Q: Which surface of the target does this nanobody cover? The target is the globin domain of the flavohemoprotein from Oceanobacillus iheyensis.

Target: VLLDKKTTEIIKATVPVLKEHGEAITKHFYKILLENNPELKNVFNQTNQRKGAQSKALANTVYAAAANIEKLEEILPHVKQIAHKHVSLNIKPEQYPIVGKYLLIAIKEVLGDAATDEIIEAWEKAYFVIADIFISVEK

Starting nanobody: QLQLVESGGGLVQAGGSMRLSCAASGFIGINPMGWHRQAPGKQRELVAKIWLISTYYDDSVKGRFTISRDNTKNTVYLQMNSLKVEDTAVYYCAAEVYDGDGARDYWGQGTQVTVSS

Modelled complex:
């Protein structure tokens, strides 16, 4: 199994909450990511019309992958297609730590007190597994 | 294979400070990284761990030790302040690595820290 049972249960229970707050999370994520890493504007803000769209697409991809983490091994042929979609978004392996950091911070700050340490730890573990898979198939 | 090499250990007087480094042979930017220690006759114990945004510290070292990482150098650090004799141990760096069935720890060979009174 890719994640332990407790982590998987927390992820599945919290995906709907993250999606409900999705616009707030992705707007905050985009803002703090680029404020702290302005060099990523070439990746995440190619035009004003697309401002924030790549951040939203990436976040939703992470939520969907996390919600289906138990089945990732069964759909490994399709993981290449997911990784190809990330390549078209121009996310490089060395950028996954930065992206993950600010996505998790955004989740924590938007959810406030609802983002307990246990919930954040679960999403950190999920992001590690998902990012590791995407990095490994892109090489 | 990913290799981890610890450095920075040695002899230090109680109350002193020391910084351990753990250099990785490859990219570790997304990996949870930890420092463990093993005192003579005791089991290896987790001292500190760092994820993307979270950190963990054992109660015995809180406020005195700080874990950090520099992903541009593929290096993890342990800053140890206000050292005590009971901090004497071999300190091991660990990287959590995905192997397809789950995450496993890959270990360095360790660096000795000796705190004299």
């Amino acid at each position: 199994v890719l994640l332990d049972k407790k982590t998987t249960e927390i992820i599945k229970a919290t995906v709907p909450v993250l999606k409900e707050h999705g616009e707030a999370i992705t707007k905050h994520f985009y803002k703090i990511l680029l404020e702290n890493n302005p060099e990523l504007k070439n990746v995440f803000n190619q035009t004003n019309q697309r401002k924030g769209a790549q951040s939203k697409a990436l976040a939703n991809t992470v939520y969907a992958a996390a919600a289906n983490i138990e089945k990732l091994e069964e759909i490994l042929p399709h993981v290449k297609q997911i990784a190809h979609k990330h390549v078209s978004l121009n996310i490089k392996p060395e950028q996954y730590p930065i992206v993950g950091k600010y996505l998790l911070i955004a989740i924590k700050e938007v959810l406030g007190d609802a983002a307990t340490d246990e919930i954040i730890e679960a999403w950190e573990k999920a992001y590690f597994v998902i990012a590791d898979i995407f990095i490994s198939v892109e090489k | 294979q990913l290799q981890l090499v610890e450095s920075g250990g040695g002899l230090v007087q109680a109350g002193g400070s020391m910084r351990l480094s753990c250099a990785a042979s490859g990219f570790i930017g997304i990996n949870p990284m930890g420092w463990h220690r093993q005192a003579p006759g005791k089991q290896r114990e987790l001292v500190a761990k760092i994820w993307l945004i979270s950190t963990y510290y054992d109660d015995s070292v809180k406020g005195r030790f700080t874990i950090s990482r520099d992903n541009t150098k593929n290096t993890v650090y342990l800053q140890m302040n206000s050292l005590k004799v009971e901090d004497t141990a071999v300190y091991y760096c660990a990287a959590e690595v995905y192997d397809g069935d789950g995450a496993r720890d890959y270990w360095g060979q360790g660096t000795q820290v000796t705190v004299s009174s």

A: It covers a mostly helical patch around target P97, L104, E124 and F128, and reaches the target's N-terminal loop. The binder contributes F27, I30 and P32 from CDR1, W51 through S54 from CDR2, and E96 and Y98 from CDR3. Numbering is sequential along each chain, without an antibody scheme. All structures and binding changes here are computed predictions, not laboratory measurements.

Q: Each candidate is compared with its parent, the best design so far. Is N31H/P32S/W51G going to bind worse?

A: No, it is predicted to bind better, and it becomes the parent. Binder P32 and W51 rest against target F128 and E124, respectively, whereas their smaller replacements only graze that patch. Position 31 stays peripheral. Binder L52 gains packing against both target residues and Y98 reaches target L3, though some other contacts disappear. Removing bulk may let L52 settle in, but no single substitution can take the credit.

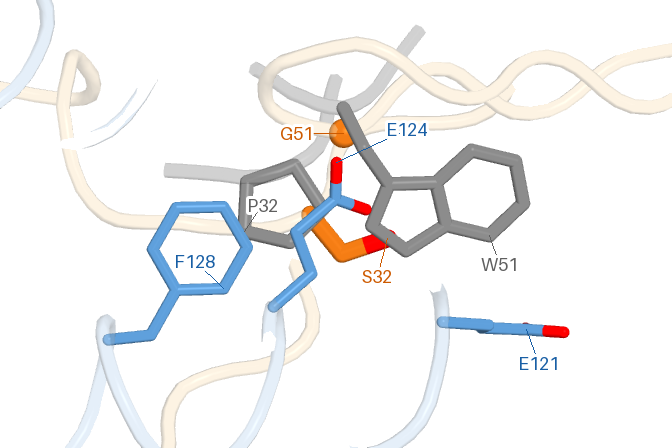
W51G and P32S near target E121, E124 and F128, with old side chains gray, new ones orange and target residues blue. Throughout, dashed lines are the polar contacts of just the one model drawn; the discussion ignores those that don't recur across predictions.

Q: Tell me whether F27Y/L52F/I53H leaves binding better or worse.

A: Far worse, by prediction. In the parent, binder F27 lies against target P93 and P97, while L52 and I53 cover a largely hydrophobic patch around target L104. The candidate cannot be placed reliably. Rings may fit poorly where the two aliphatic side chains sit, though the substitutions' effects cannot be separated.

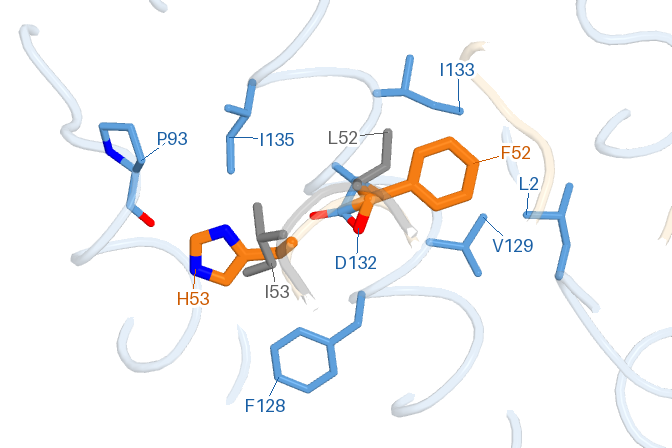
L52F and I53H, with the parent overlaid on the new pose, near target F128, D132 and I135.

Q: Does G29Y bind more tightly or more loosely than the parent?

A: More loosely, in the model. Binder G29 skims target P97 and F128, and tyrosine packs against both, plus A131. However, the pose shifts: binder H31 gains a hydrogen bond to target E124, while F27 leaves target P93, E94 and P97. The ring seems to fit only by rearranging its surroundings.

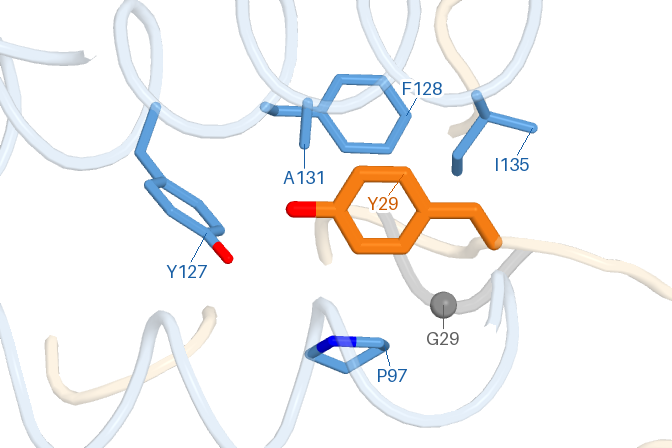
G29Y beside target P97, F128 and A131.

Q: What is the verdict on G51W: a help, a hindrance or neither?

A: A large predicted hindrance. Glycine sits lightly by target E124 and F128, and restoring tryptophan leaves no dependable pose. The starting design accommodates this tryptophan, so the need for a small residue probably depends on having binder H31 and S32 alongside it.

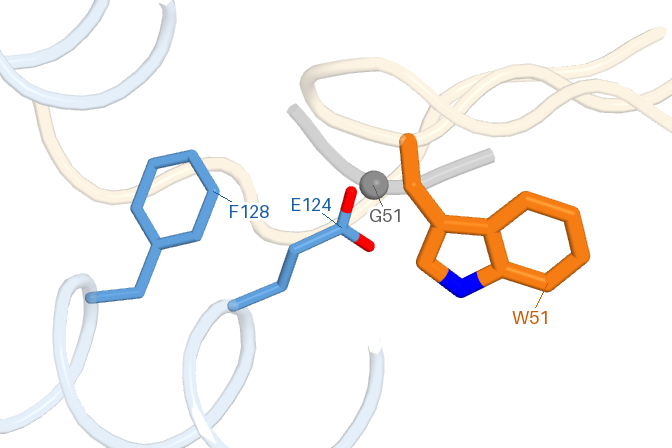
G51W beside target E124 and F128.

Q: Is H31F/Y98D/G100M an upgrade?

A: No, a large predicted downgrade. Binder M100 gains packing against target V1 and L2, and F31 still only brushes target F128. But position 98 loses its hold on target L3 and V129, binder I30 loses packing, and binder D99 approaches target D4, gaining a hydrogen bond while bringing like charges together. The lost hydrophobic contact plausibly outweighs the gains.

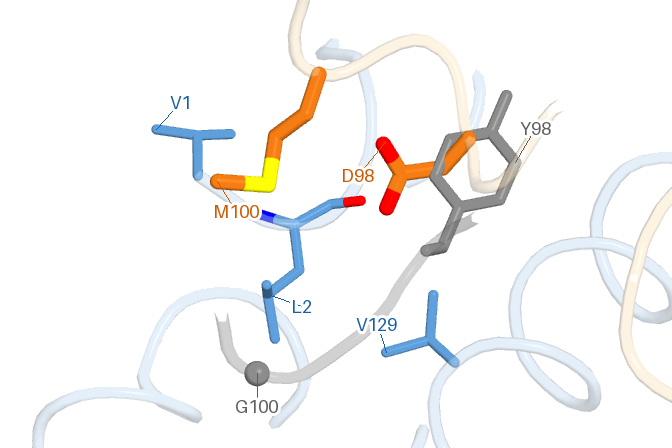
Y98D and G100M, with the parent overlaid on the new pose, near target V1, L2 and V129.

Q: Does binding get worse or better with G29L/G51A/G100S?

A: Slightly worse, the prediction says. All three glycines make only glancing contact, as does the new A51. Binder L29 spreads over target P97, F128, A131, D132 and I135, and S100 hydrogen-bonds to target D132. Yet binder F27 again loses its site, so the added contacts may come at the cost of disturbing CDR1.

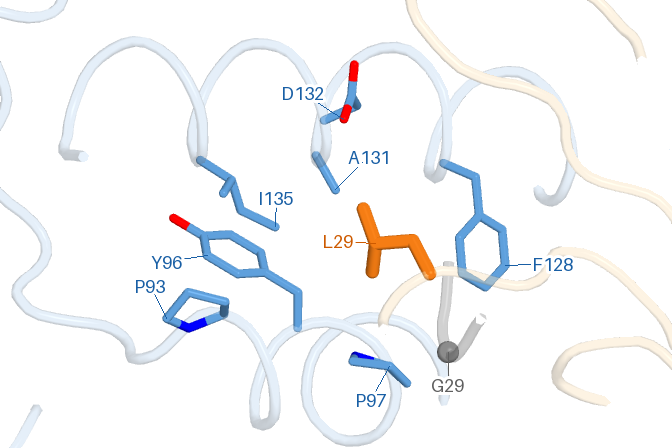
G29L among target P97, F128, A131, D132 and I135.

Q: Is F27H going to bind worse?

A: No, about equally in the model, and the parent stays. Phenylalanine lies against target P93, E94, P97 and I135, whereas histidine finds no lasting contact, and binder I30 loses some packing too. The contacts do not explain this tolerance. It suggests that displacing F27 is not the whole reason the position 29 candidates suffer.

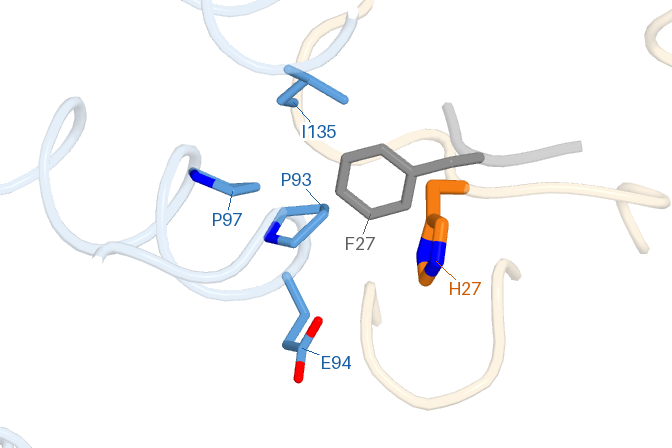
F27H near target P93, E94, P97 and I135.

Q: Tell me whether L52G leaves binding better or worse.

A: Predicted binding is far worse. Binder L52 nestles among target P97, G100, L104, E124, Y127 and F128, and its backbone hydrogen-bonds to target E124. With glycine, no convincing pose emerges. Removing the side chain probably empties a hydrophobic pocket and loosens the loop.

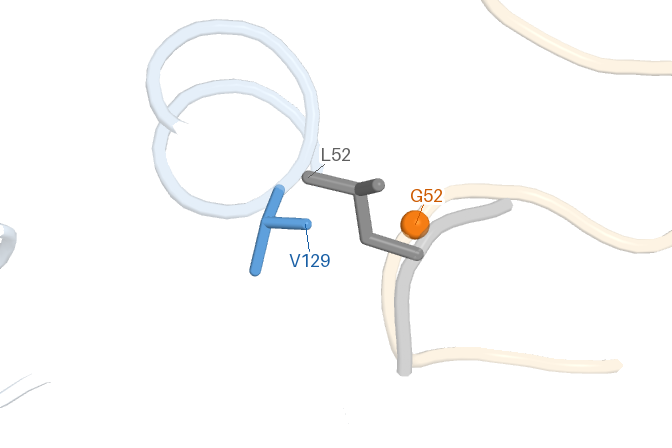
L52G, with the parent overlaid on the new pose, near target V129.

Q: Does G51W/L52G/D101Y bind more tightly or more loosely?

A: Far more loosely, by prediction, with no trustworthy placement. G51W and L52G are each very damaging alone, and tryptophan next door apparently cannot replace the leucine's packing. Binder D101 only grazes target L2 in the parent, and the effect of changing it cannot be read here.

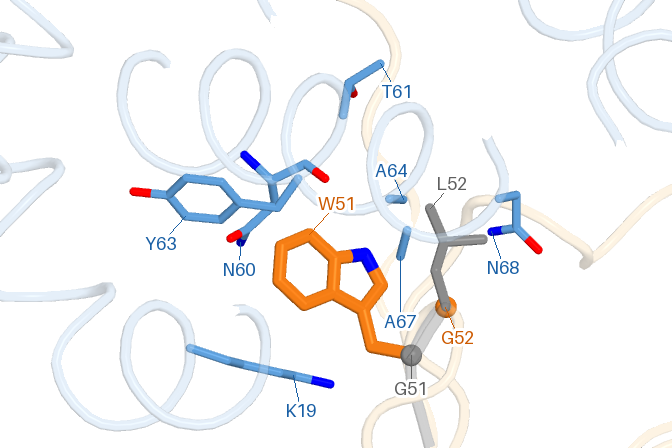
L52G and G51W, with the parent overlaid on the new pose, near target N60, Y63 and A64.

Q: And G29L/G100S/D101E: help, hindrance or neither?

A: A predicted hindrance. In place of lightly touching glycines, binder L29 covers the patch around target F128 and S100 hydrogen-bonds to target D132. Position 101 stays at the fringe of target L2. The pose shifts and binder F27 is dislodged, again suggesting that a side chain at 29 disrupts how CDR1 sits.

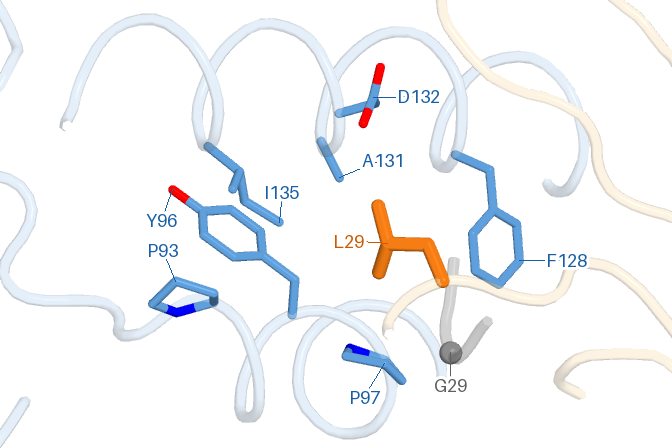
G29L near target P93, P97, F128 and I135.

Q: Is L52K an upgrade?

A: No, a severe downgrade in the model. The binder adopts a different pose, with K52 against target D132 and I135, away from the leucine's pocket by target L104 and Y127. Burying a charge among nonpolar groups is costly, which likely explains the move.

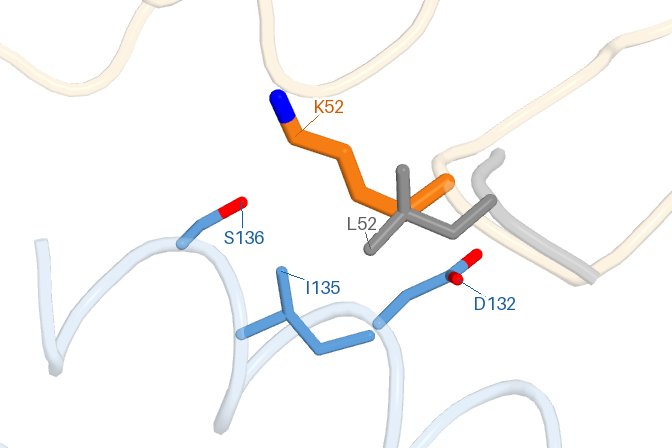
L52K, with the parent overlaid on the new pose, near target D132, I135 and S136.

Q: Does binding get worse or better with L52W?

A: It is expected to get far worse. The leucine's close fit between target P97, L104 and Y127 gives way to an uncertain pose. Tryptophan is hydrophobic but much larger, so the pocket appears to select for size and shape as well.

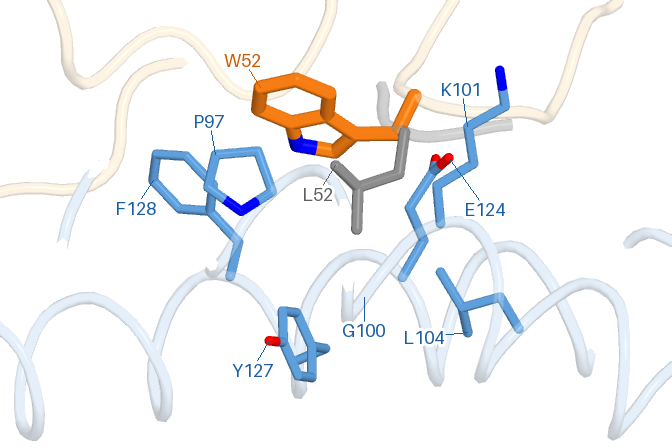
L52W among target P97, L104, Y127 and F128.

Q: Is A103E going to bind worse?

A: No, predicted binding is about equal, and the substitution is not kept. Binder A103 brushes target V1 and L2, while glutamate lies near the similarly charged target D4. This edge may be exposed enough for water to soften the repulsion.

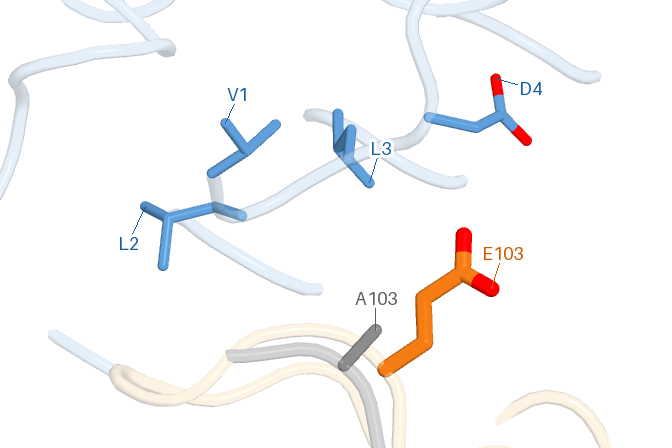
A103E beside target V1, L2, L3 and D4.

Q: Tell me whether Y98D alone leaves binding better or worse.

A: Far worse, as modelled. Binder Y98 packs against target L3 and V129, and aspartate keeps only V129. New contacts elsewhere, including a backbone hydrogen bond between binder A103 and target V1, do not compensate. A short, charged side chain is probably a poor cover for this nonpolar spot.

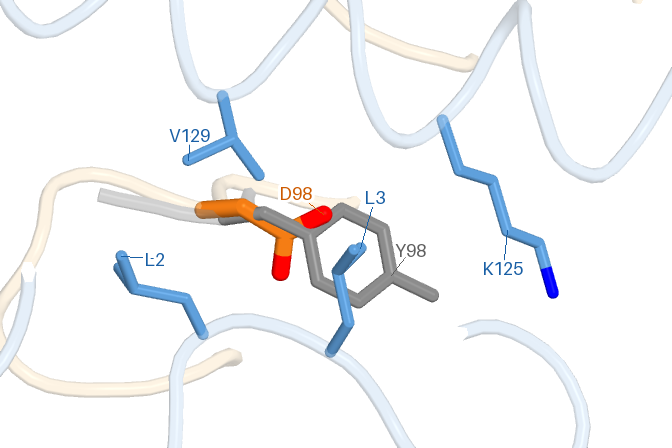
Y98D near target L2, L3, K125 and V129.

Q: Does D101Y alone bind more tightly or more loosely?

A: Slightly more tightly, by prediction, so this candidate becomes the parent. Both aspartate and tyrosine merely skim target L2, and the contacts offer no explanation for the gain.

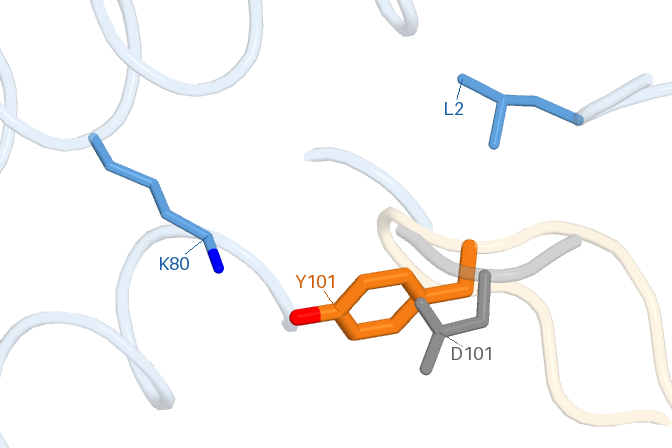
D101Y near target L2 and K80.

Q: What is the verdict on G29N?

A: A large predicted hindrance. Where glycine hardly meets the surface, asparagine packs against target F128 and hydrogen-bonds to target D132. The pose shifts, however, and binder F27 leaves its site. Aromatic, aliphatic and polar replacements all rearrange CDR1 contacts, suggesting that glycine's small size or backbone freedom matters here.

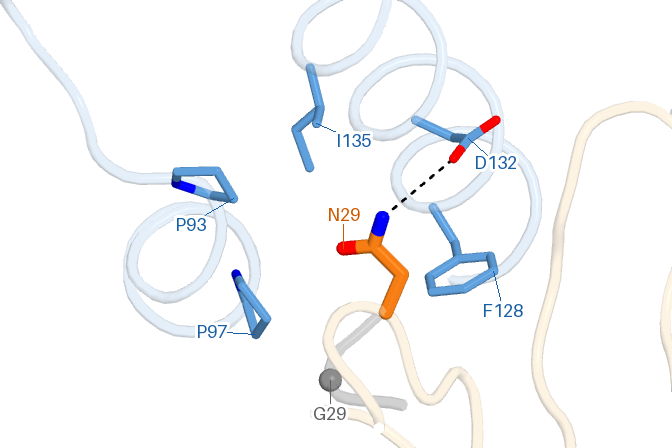
G29N near target P97, F128 and D132.

Q: Is I30T an upgrade?

A: No, more of a sidegrade in the model, so isoleucine stays. Binder I30 touches target P97, F128, A131, D132 and I135, while threonine retains F128 and A131. Binder F27 gains target I135, but K49 loses its salt bridge to target E121 and Y98 loses target L3. Threonine, also branched near the backbone, may preserve the packing that matters most.

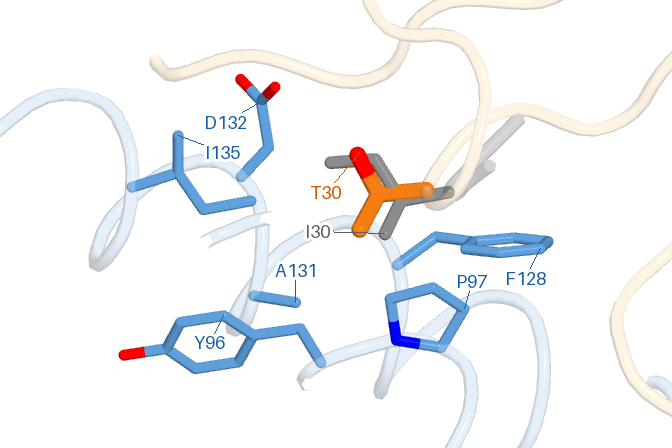
I30T among target P97, F128, A131, D132 and I135.

Q: Does binding get worse or better with G100S alone?

A: Slightly better, the prediction says, and it is carried forward. Binder G100 grazes target L2, L76 and D132, whereas serine settles against L76. Binder K49 also ceases to sit close to the positive target K125. Either change might help. The hydrogen bonds that S100 makes to target D132 in the combined candidates do not appear here.

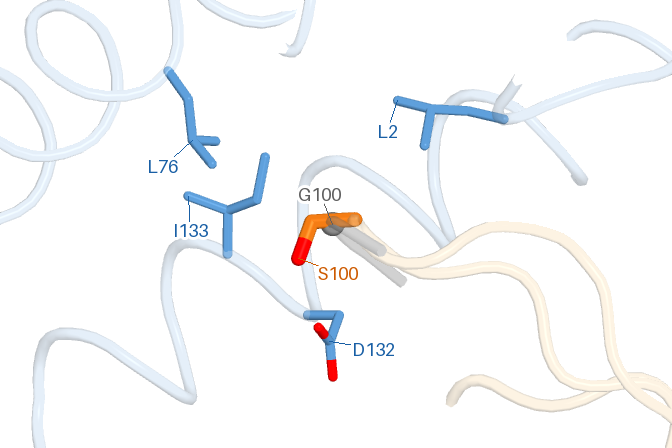
G100S near target L2, L76, D132 and I133.

Q: Which design comes out best overall?

A: The one carrying N31H/P32S/W51G/G100S/D101Y. It is predicted to bind far better than the starting nanobody, with moderate confidence in the modelled interface.

Its sequence: QLQLVESGGGLVQAGGSMRLSCAASGFIGIHSMGWHRQAPGKQRELVAKIGLISTYYDDSVKGRFTISRDNTKNTVYLQMNSLKVEDTAVYYCAAEVYDSYGARDYWGQGTQVTVSS

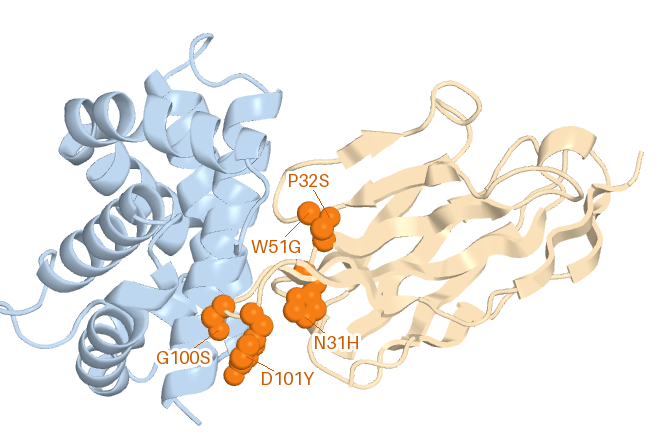
The whole final complex, with the target pale blue, the binder pale orange and side chains that differ from the start as orange spheres.

Q: What does this target want from a binder?

A: The predictions favor a closely fitted hydrophobic anchor in CDR2. Binder L52 fills the pocket lined by target P97, L104, Y127 and F128, where glycine, lysine and tryptophan all fare far worse. Beside it, binder I53 covers target L104, I105 and I120, although its contribution is never isolated. Binder residues 52 to 54 hydrogen-bond to target E124, and K49 pairs with target E121. In CDR3, the predictions favor tyrosine over aspartate at binder position 98, next to target L3, F128 and V129.

Around those anchors they favor room, with glycine at binder positions 29 and 51. Serine at 100 and tyrosine at 101 add small predicted gains. Binder positions 27 and 30 tolerate histidine and threonine, respectively, despite the packing lost, and 103 tolerates glutamate. The things to avoid are a charge or a large size change at 52, an acid at 98, a bulky ring at 51 in this background, and side chains at 29, which add local contacts but appear to unsettle the rest of the loop.